# Shaping an antibody against a DUF2384 domain protein

The starting design is an antibody Fv that sits against several helices and the C-terminal tail of a DUF2384 domain-containing protein from Gammaproteobacteria.

Target sequence: MNIGTVYKPKAPVRMSVSLLATLSLPTQPVDAHMRILAGFSSDIVARLSSEIKIDEMTICQWVGISRATYHRKIKDDKKVFSVEHSGKFYMFVKVLDTAIQLFNGDVSAVIQWLQSPARALGGERPLQMLSTPTGVEAVIDLIGQIEHGVIS

Starting design: VH: EVQLVESGGGLVQPGGSLRLSCAASGFILSYRAMNWVRQAPGKGLEWVGEIRSKSVGGTTHYAESVKGRFTISRDDSKNSLYLQMNSLKTEDTAVYYCARLWVGYGSSIPPPIGFDPWGQGTTVTVSS VL: DIVMTQTPLSLSVTPGQPASISCKSSQSLLYSNGITLLNWVLQKPGQSPQRLIYEVSNRDSGVPDRFSGSGSGTDFTLKISRVEAEDVGVYYCMQTLLGFTFGQGTKLEIK

A model of the two together, with the target as the first chain:
């Protein structure tokens, strides 16, 4: 992940509905598990890119999908991502959706927030925490702390 | 247009129970952290409790003065927030407001937060 | 808990004259990233509360520029440069650093 680069949507983006709903992704854990096992369509990255106005390769970088893998997958007759990549993509979107709800649908504010160092994360950026499941949990917990108005 | 409308206030005897409702329009209530705030006659505003967004587990937290007696819940199908008040005391007499957590714009952590909008309020009177 | 103390509790002002309301917190509202978590809320007569100012000095949408907020640490001030009849009501400061706590309120009246 390139820590020195600040990413911004190309235009202001505000969502009035859930990002998960917009991408037709389930919110319930069992349903999400089954969708991940089936593998996401290779166009899911392009659909997210269109919604948040961040280019596809930046999204792949954030999710941990290599350029070579992405290009091979979008040209593959199968047209689905692996279980591993689908899982990483889902968890990224879940964090993004949760933060977008916190910020009143303001996607631009969320993208900027994810790239800002957080004291509650030991000085890490929320975006960097998303590389592991425990990091994802830490970011979700941070959002819950903000909603309570208690910052430790 | 974002609106909150409280209902269910009334006269109740000490030790009684009452359930307040807050109907939301213009947004999906379960996506947002929601709060109850009350105002006793001739007094200032007092925070009562919260329910967090569904995305972070929908947990509740209460002011010490009401803990164990009041319960906040919501019903997604009705886009409504509830305050169940049990073992009511005369000091619970107040106008009760629901309020949505609002997060200010910017990249700061924590971001600035406040309440917007507030409902019109519903009056609860606890007396013999 | 953070205690919020407002002065004065009541203020009577001639239309067109300035008004100033003080708010003190029992501990600093400054977070380590430079953000100060202090809001001002107005409750007009017979109405529900409404947000006026957030993060010390930022006016909410539709709030006239005659309202200004200032302060840092534990000391904050709301000023109205020229009070108008529509400004009557009760003004509350509110902290959001550790839970949510309101000041006692300052009632603004017109002479």
């Amino acid at each position: 992940m390139n820590i020195g680069t600040v990413y911004k949507p190309k235009a202001p983006v505000r969502m009035s509905v859930s990002l998960l709903a917009t991408l037709s992704l389930p919110t319930q854990p069992v349903d999400a598990h089954m969708r991940i096992l089936a593998g996401f369509s290779s166009d899911i990255v392009a659909r997210l890119s269109s919604e948040i106005k961040i280019d596809e390769m930046t999204i792949c970088q954030w999710v941990g999908i290599s350029r070579a893998t992405y290009h091979r997958k979008i040209k593959d007759d199968k047209k689905v991502f692996s279980v591993e990549h689908s899982g990483k993509f889902y968890m990224f979107v879940k964090v993004l959706d949760t933060a977008i709800q916190l910020f009143n649908g303001d996607v631009s504010a969320v993208i900027q927030w994810l790239q800002s160092p957080a004291r509650a994360l030991g000085g890490e950026r929320p975006l960097q925490m998303l590389s592991t499941p425990t990091g994802v949990e830490a970011v979700i917990d941070l959002i819950g702390q903000i909603e309570h108005g208690v910052i430790s | 247009e974002v609106q909150l409308v409280e209902s269910g206030g009334g006269l109740v005897q000490p030790g009684g129970s009452l359930r307040l409702s807050c109907a939301a329009s213009g947004f999906i209530l379960s996506y947002r952290a929601m709060n109850w705030v009350r105002q006793a006659p001739g007094k200032g505003l007092e925070w009562v409790g919260e329910i967090r967004s569904k995305s972070v587990g929908g947990t509740t937290h209460y002011a010490e003065s009401v803990k164990g007696r009041f319960t906040i819940s919501r019903d997604d199908s009705k886009n409504s927030l509830y305050l169940q008040m049990n073992s009511l005391k005369t000091e619970d007499t107040a106008v009760y407001y629901c309020a949505r957590l609002w997060v200010g714009y910017g990249s700061s952590i924590p971001p600035p937060i406040g309440f917007d909008p507030w409902g019109q309020g519903t009056t609860v009177t606890v007396s013999s | 808990d953070i205690v919020m103390t407002q002065t004065p509790l009541s203020l009577s002002v001639t239309p067109g004259q300035p008004a100033s309301i003080s708010c003190k917190s029992s501990q600093s509202l400054l977070y380590s990233n430079g953000i100060t978590l202090l809001n001002w809320v107005l409750q007009k007569p017979g109405q529900s509360p409404q947000r006026l100012i957030y993060e010390v000095s930022n006016r909410d949408s539709g709030v006239p520029d005659r309202f200004s907020g200032s302060g840092s640490g534990t000391d904050f001030t709301l000023k109205i440069s020229r009070v108008e009849a529509e400004d009557v009501g009760v003004y509350y400061c509110m902290q959001t650093l550790l839970g949510f706590t309101f000041g006692q309120g300052t009632k603004l009246e017109i002479k």

Every structure and binding effect described here is predicted by computer rather than measured. Numbering is sequential along each chain, and binder residues are marked heavy or light.

Heavy Y31 and R32 meet target Q101, while the heavy CDR-H2 loop lies along the target helix spanning I140 to H148. The long CDR-H3 loop covers hydrophobic target residues, including L102, F103 and W113. The light chain holds the tail around target G149 and I151.

## 1. Heavy R52L

Q: What happens when leucine replaces an arginine facing the target helix?

A: Heavy R52L is predicted to be very helpful and gives the new working design. Arginine touches target G144 and hydrogen-bonds to its backbone. Leucine gives up that bond but rests against target G144, E147 and H148, suggesting that a compact nonpolar side chain fits this surface better.

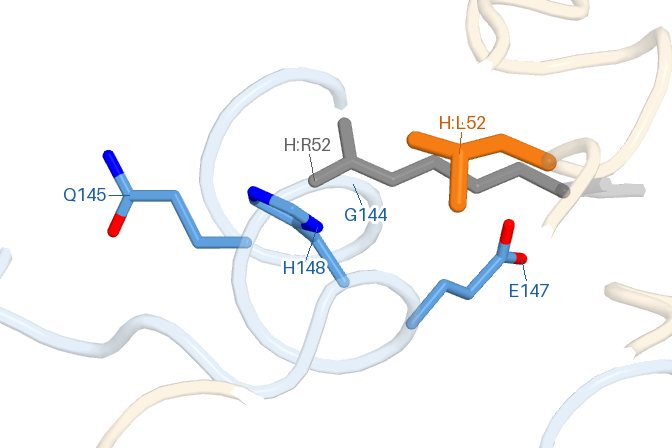
Heavy R52L, with the old side chain gray, the new one orange, and target G144, E147 and H148 blue. Each close-up shows one of several predicted models, with close polar atoms joined by dashes; the text follows the consensus of the predictions, so the two can differ.

## 2. Heavy R32F

Q: How does an aromatic ring fare at heavy position 32?

A: Heavy R32F scores below the working design and is dropped. Arginine hydrogen-bonds to target N104 and the backbone of target Q101. Phenylalanine cannot make these bonds and only grazes those residues, a likely reason for the decline. The binder also shifts, and heavy S107 loses its bond to target S116.

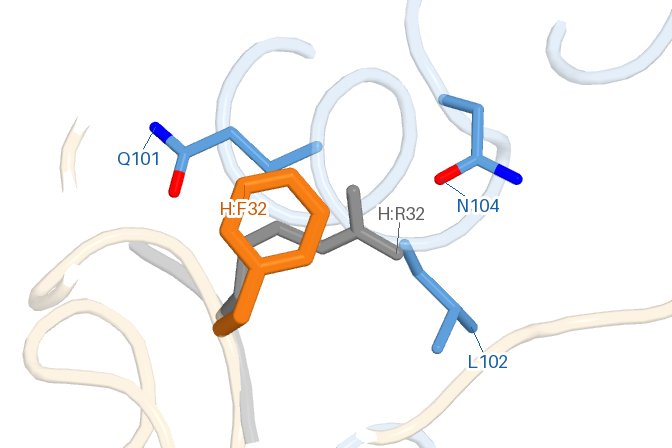
Heavy R32F beside target Q101, L102 and N104.

## 3. Heavy R32Q and S53R

Q: What if arginine leaves one loop and appears in another?

A: Heavy R32Q with S53R is predicted to be severely damaging. In the working design, heavy R32 bonds to target Q101 and N104, and heavy S53 to target E147. The variant cannot be placed reliably on the target, so its contacts are unknown and neither swap can be blamed alone.

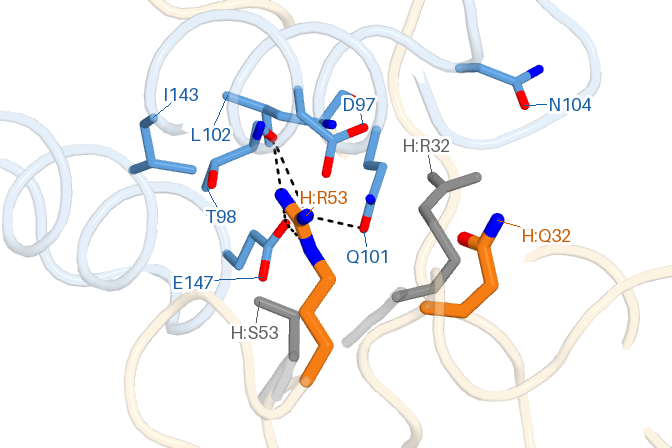
Heavy R32Q and S53R with target Q101, N104 and E147.

## 4. Light N33E

Q: Does a negative charge in CDR-L1 matter?

A: Light N33E is expected to help and is carried forward. Neither side chain touches the target steadily, so direct contacts do not explain the gain. The binder shifts: the light Y31 backbone bonds to target R119 and light F100 meets target G149, while heavy S107 leaves target Q112 and S116. Longer-range attraction to target R119 is one possible cause.

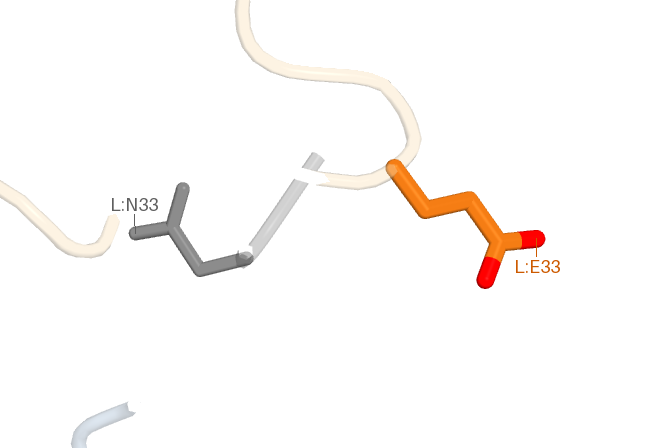
Light N33E, with the old binder overlaid on the new pose and no target residue close enough to draw.

## 5. Light Y31H

Q: How does histidine compare with tyrosine beside the tail?

A: Light Y31H is predicted to be harmful, so tyrosine stays. Tyrosine lies against target R119 and I151 and bonds to the former through its backbone. In a shifted pose, histidine keeps target I151 but trades R119 for S152. Light E33 picks up target R119, apparently without making up for the larger ring.

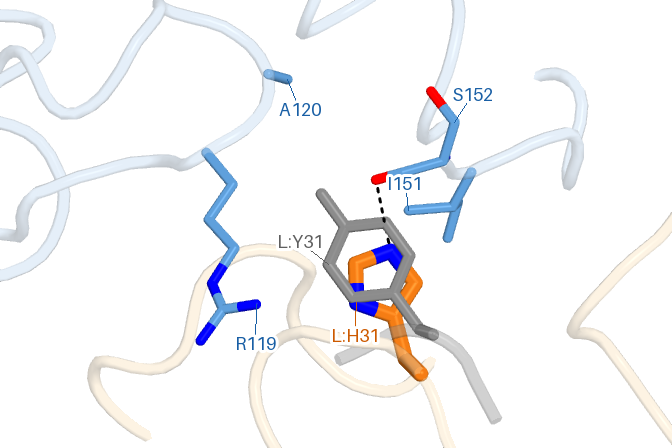
Light Y31H among target R119, I151 and S152.

## 6. Heavy E50N and P111K

Q: What follows from removing an acid and replacing a proline with lysine?

A: Heavy E50N with P111K scores above the working design, and both swaps are kept. Glutamate touches and bonds to target H148, whereas asparagine bonds to its backbone. Proline rests on target F103 and I146, whereas lysine only brushes target I146 and I151. As the pose shifts, heavy Y105 gains target F103, D106 and A109. This rearrangement may supply the benefit, but neither swap is tested alone.

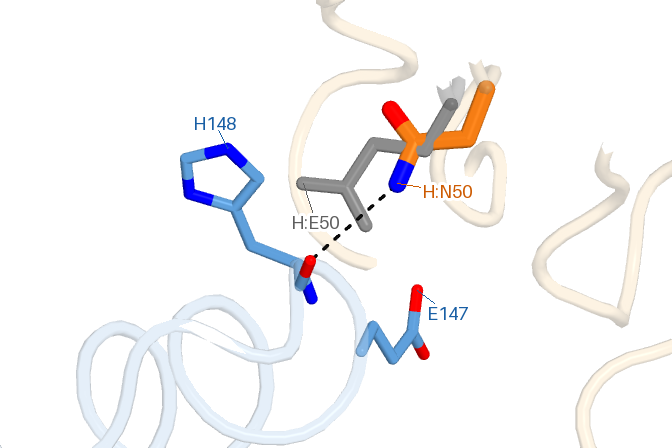
Heavy E50N beside target E147 and H148.

## 7. Heavy S55H

Q: What does a ring do in place of this small serine?

A: Heavy S55H is predicted to be harmless, but brings no gain and is not kept. Both side chains touch target T98, and heavy L52 loses contact with target G144. The site seems to have room for bulk without rewarding it.

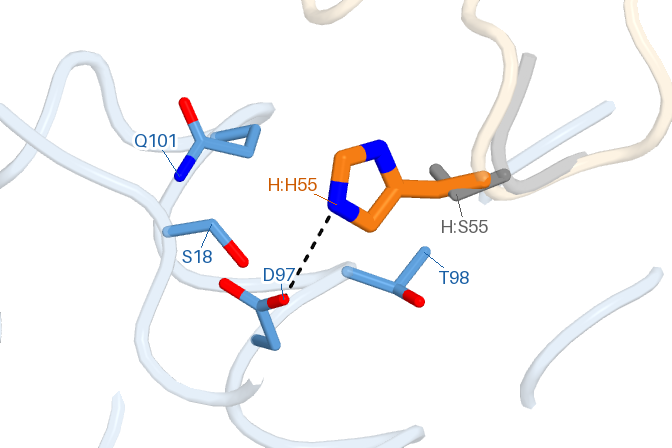
Heavy S55H near target D97, T98 and Q101.

## 8. Heavy Y31T

Q: Does heavy position 31 need its ring?

A: Heavy Y31T scores about level with the working design, which stands. Tyrosine leans on target S18 and Q101. Threonine loses the former but hydrogen-bonds to the latter, perhaps an even trade.

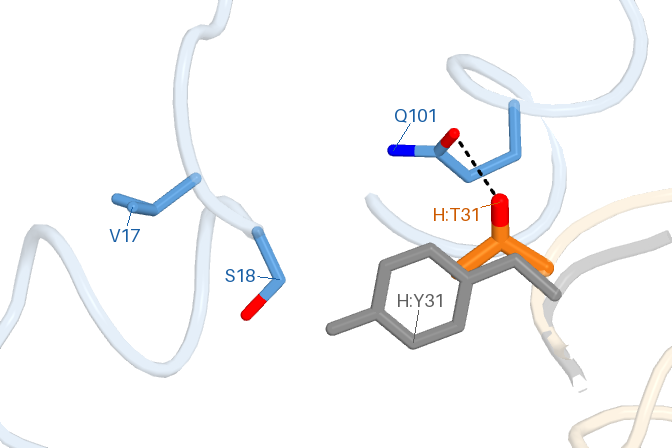
Heavy Y31T with target S18 and Q101.

## 9. Heavy L101P

Q: How does proline behave near the start of CDR-H3?

A: Heavy L101P is predicted to be tolerated, with no advantage to carry forward. Leucine touches target E147, while proline has no steady partner. Heavy P112 also loses target I146, and light F100 loses target H148. The contacts do not explain why these losses cost so little.

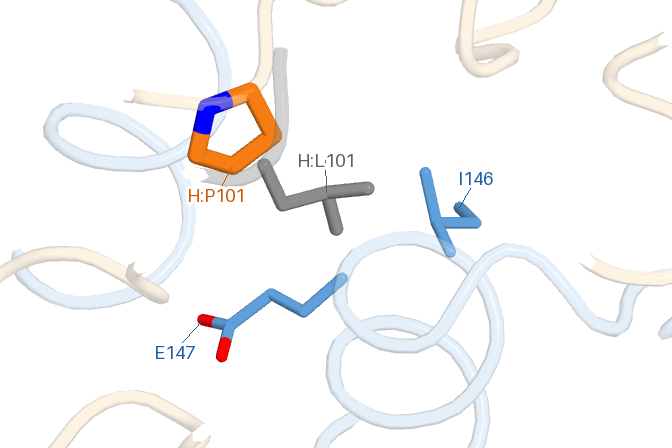
Heavy L101P near target I146 and E147.

## 10. Heavy R32L and V103I

Q: What comes of making both positions more hydrophobic?

A: Heavy R32L with V103I is expected to hurt and is set aside. Leucine merely skims target Q101 and L102, losing arginine's hydrogen bonds. Isoleucine keeps valine's contact with target L102 but not its backbone bond to target N104. Losing these polar links is a plausible cause, though each swap's share is unknown.

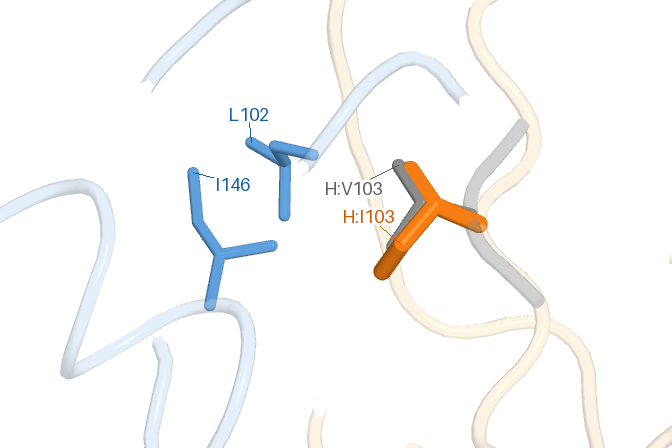
Heavy V103I beside target L102 and I146.

## 11. Heavy S55N

Q: Does an amide at heavy position 55 make a difference?

A: Heavy S55N is predicted to be neutral, and serine stays. Asparagine keeps the contact with target T98 and adds hydrogen bonds to target D97 and T98. Such bonds may do little more than replace bonds to water.

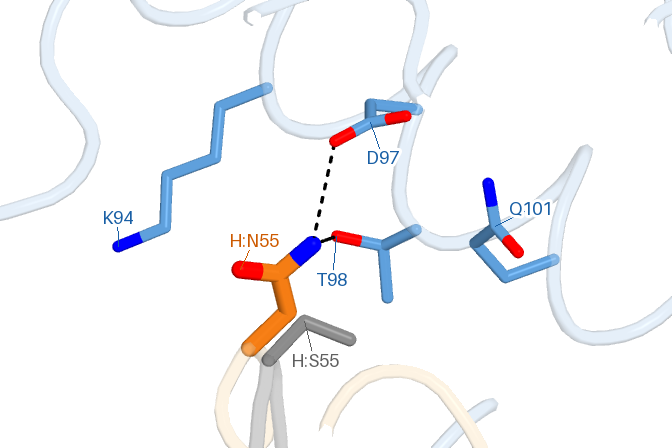
Heavy S55N with target D97 and T98.

## 12. Heavy W102I and V103L

Q: What happens when neighbouring CDR-H3 residues change shape together?

A: Heavy W102I with V103L scores far below the working design. Isoleucine loses tryptophan's contact with target N104. Leucine still touches target L102 but lacks valine's backbone bond to target N104. Heavy R32 also loses its bonds to target Q101 and N104, suggesting that the pair unsettles this whole patch.

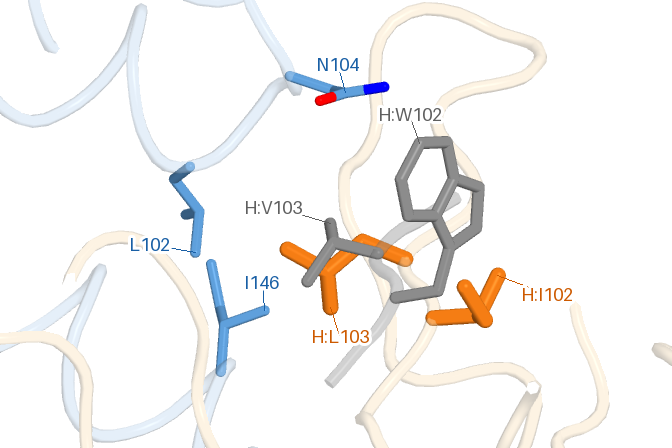
Heavy W102I and V103L with target L102, N104 and I146.

## 13. Heavy W102P and Y105F

Q: How does CDR-H3 respond to a new proline and one hydroxyl fewer?

A: Heavy W102P with Y105F is predicted to be very harmful. Proline gives up tryptophan's contact with target N104, and heavy V103 loses its bond there. Phenylalanine keeps target F103 but loses tyrosine's contact with target A109 and its hydrogen bonds to target R14 and D106. Either swap, or both, could be responsible.

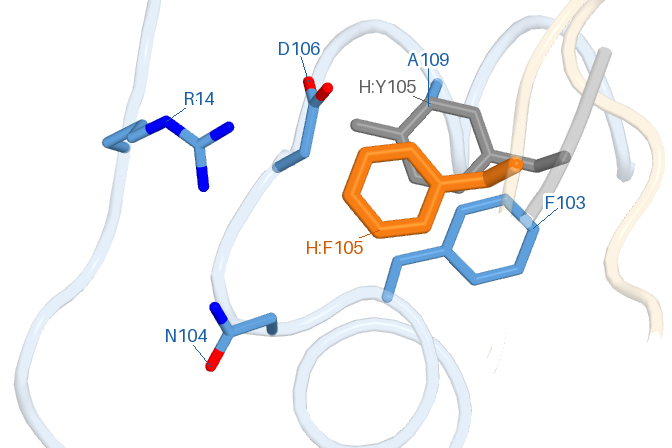
Heavy Y105F among target R14, F103, D106 and A109.

## 14. Heavy Y31K

Q: What does a positive charge do at heavy position 31?

A: Heavy Y31K is expected neither to help nor to hurt, and is not adopted. Like tyrosine, lysine touches target S18 and Q101, and it adds a salt bridge to target D97. The cost of shedding water from the charges may offset their attraction.

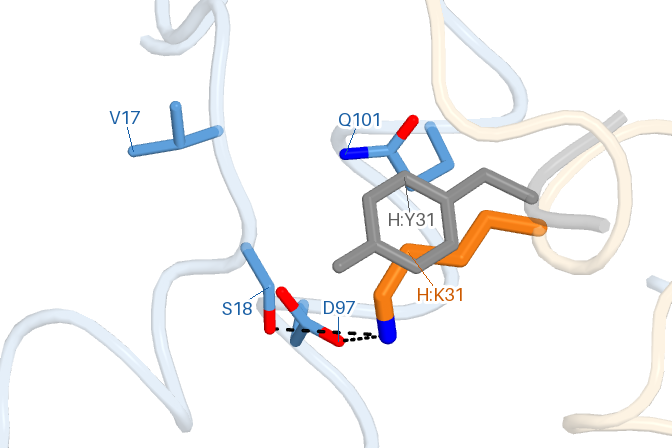
Heavy Y31K near target S18, D97 and Q101.

## 15. Light L97I

Q: Does side-chain branching matter beside the tail?

A: Light L97I is predicted to be tolerated, leaving the working design unchanged. Leucine only grazes target G149 to I151, while isoleucine forms a backbone-to-backbone bond with target I151. Heavy R32 and N50 lose their bonds to the target backbone, which may cancel the gain.

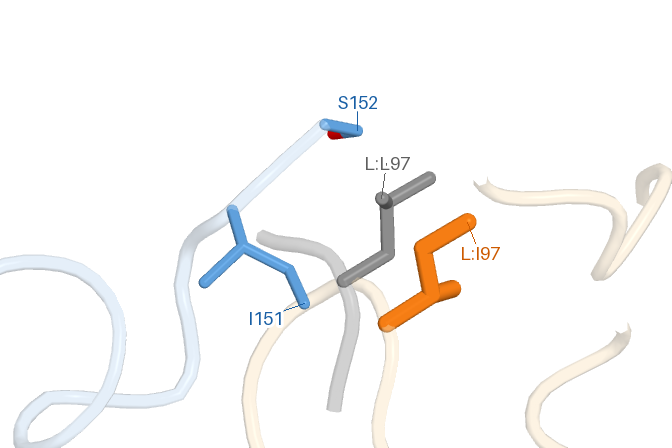
Light L97I beside target I151 and S152.

## 16. Light S32Q

Q: What does a longer polar side chain do in CDR-L1?

A: Light S32Q scores about the same as the working design and is not kept. Serine hardly reaches target R119, whereas glutamine lies against it. Contact between such flexible side chains may be worth little.

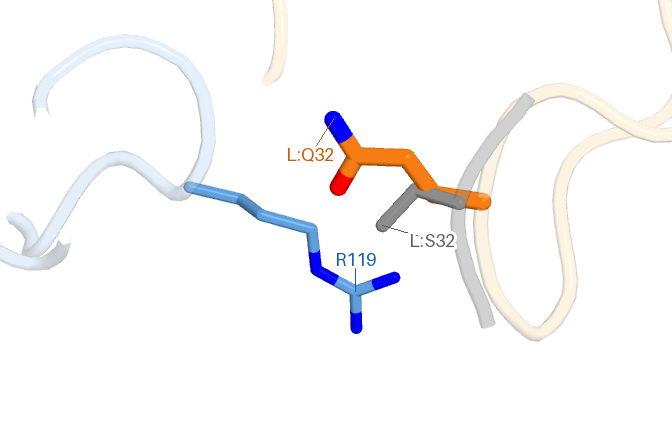
Light S32Q beside target R119.

## What the predictions favor

The best design overall is design 6, which carries heavy E50N, R52L and P111K with light N33E. It scores far above the start, and its interface is modelled with confidence.

Final design: VH: EVQLVESGGGLVQPGGSLRLSCAASGFILSYRAMNWVRQAPGKGLEWVGNILSKSVGGTTHYAESVKGRFTISRDDSKNSLYLQMNSLKTEDTAVYYCARLWVGYGSSIPKPIGFDPWGQGTTVTVSS VL: DIVMTQTPLSLSVTPGQPASISCKSSQSLLYSEGITLLNWVLQKPGQSPQRLIYEVSNRDSGVPDRFSGSGSGTDFTLKISRVEAEDVGVYYCMQTLLGFTFGQGTKLEIK

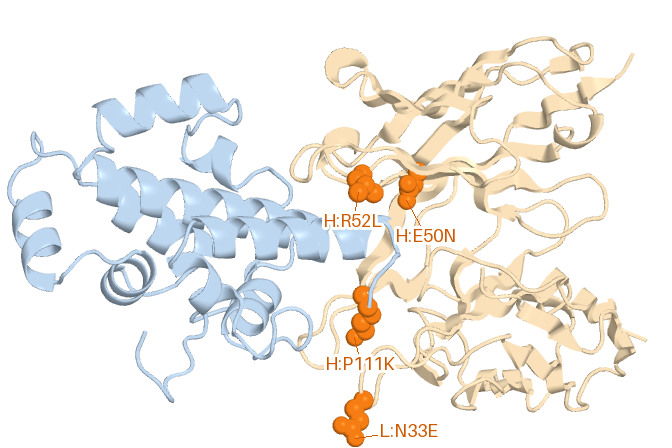
The final complex, with the target pale blue, the binder pale orange and side chains that differ from the start as orange spheres.

Along the target helix bearing G144, E147 and H148, the predictions favor nonpolar leucine over arginine at heavy 52, beside a small hydrogen-bonding serine at heavy 53. Around target Q101 to D106, they favor arginine's hydrogen-bond donors at heavy 32, along with bulky heavy W102, compact V103 and hydroxyl-bearing Y105, although the evidence for S53 and these CDR-H3 residues comes from paired swaps. Heavy P110 and P112 cover hydrophobic surface around target I146.

Near the tail, the predictions prefer tyrosine to histidine at light 31 and glutamate to asparagine at light 33. Heavy N50 and K111 are favored as a pair. Heavy 31, 55 and 101 and light 32 and 97 accept the alternatives tried, but added contacts there bring no predicted gain.

The swaps to avoid are those that strip away the hydrogen bonds around target N104: every design seen to lose a bond to that residue is predicted to bind less well.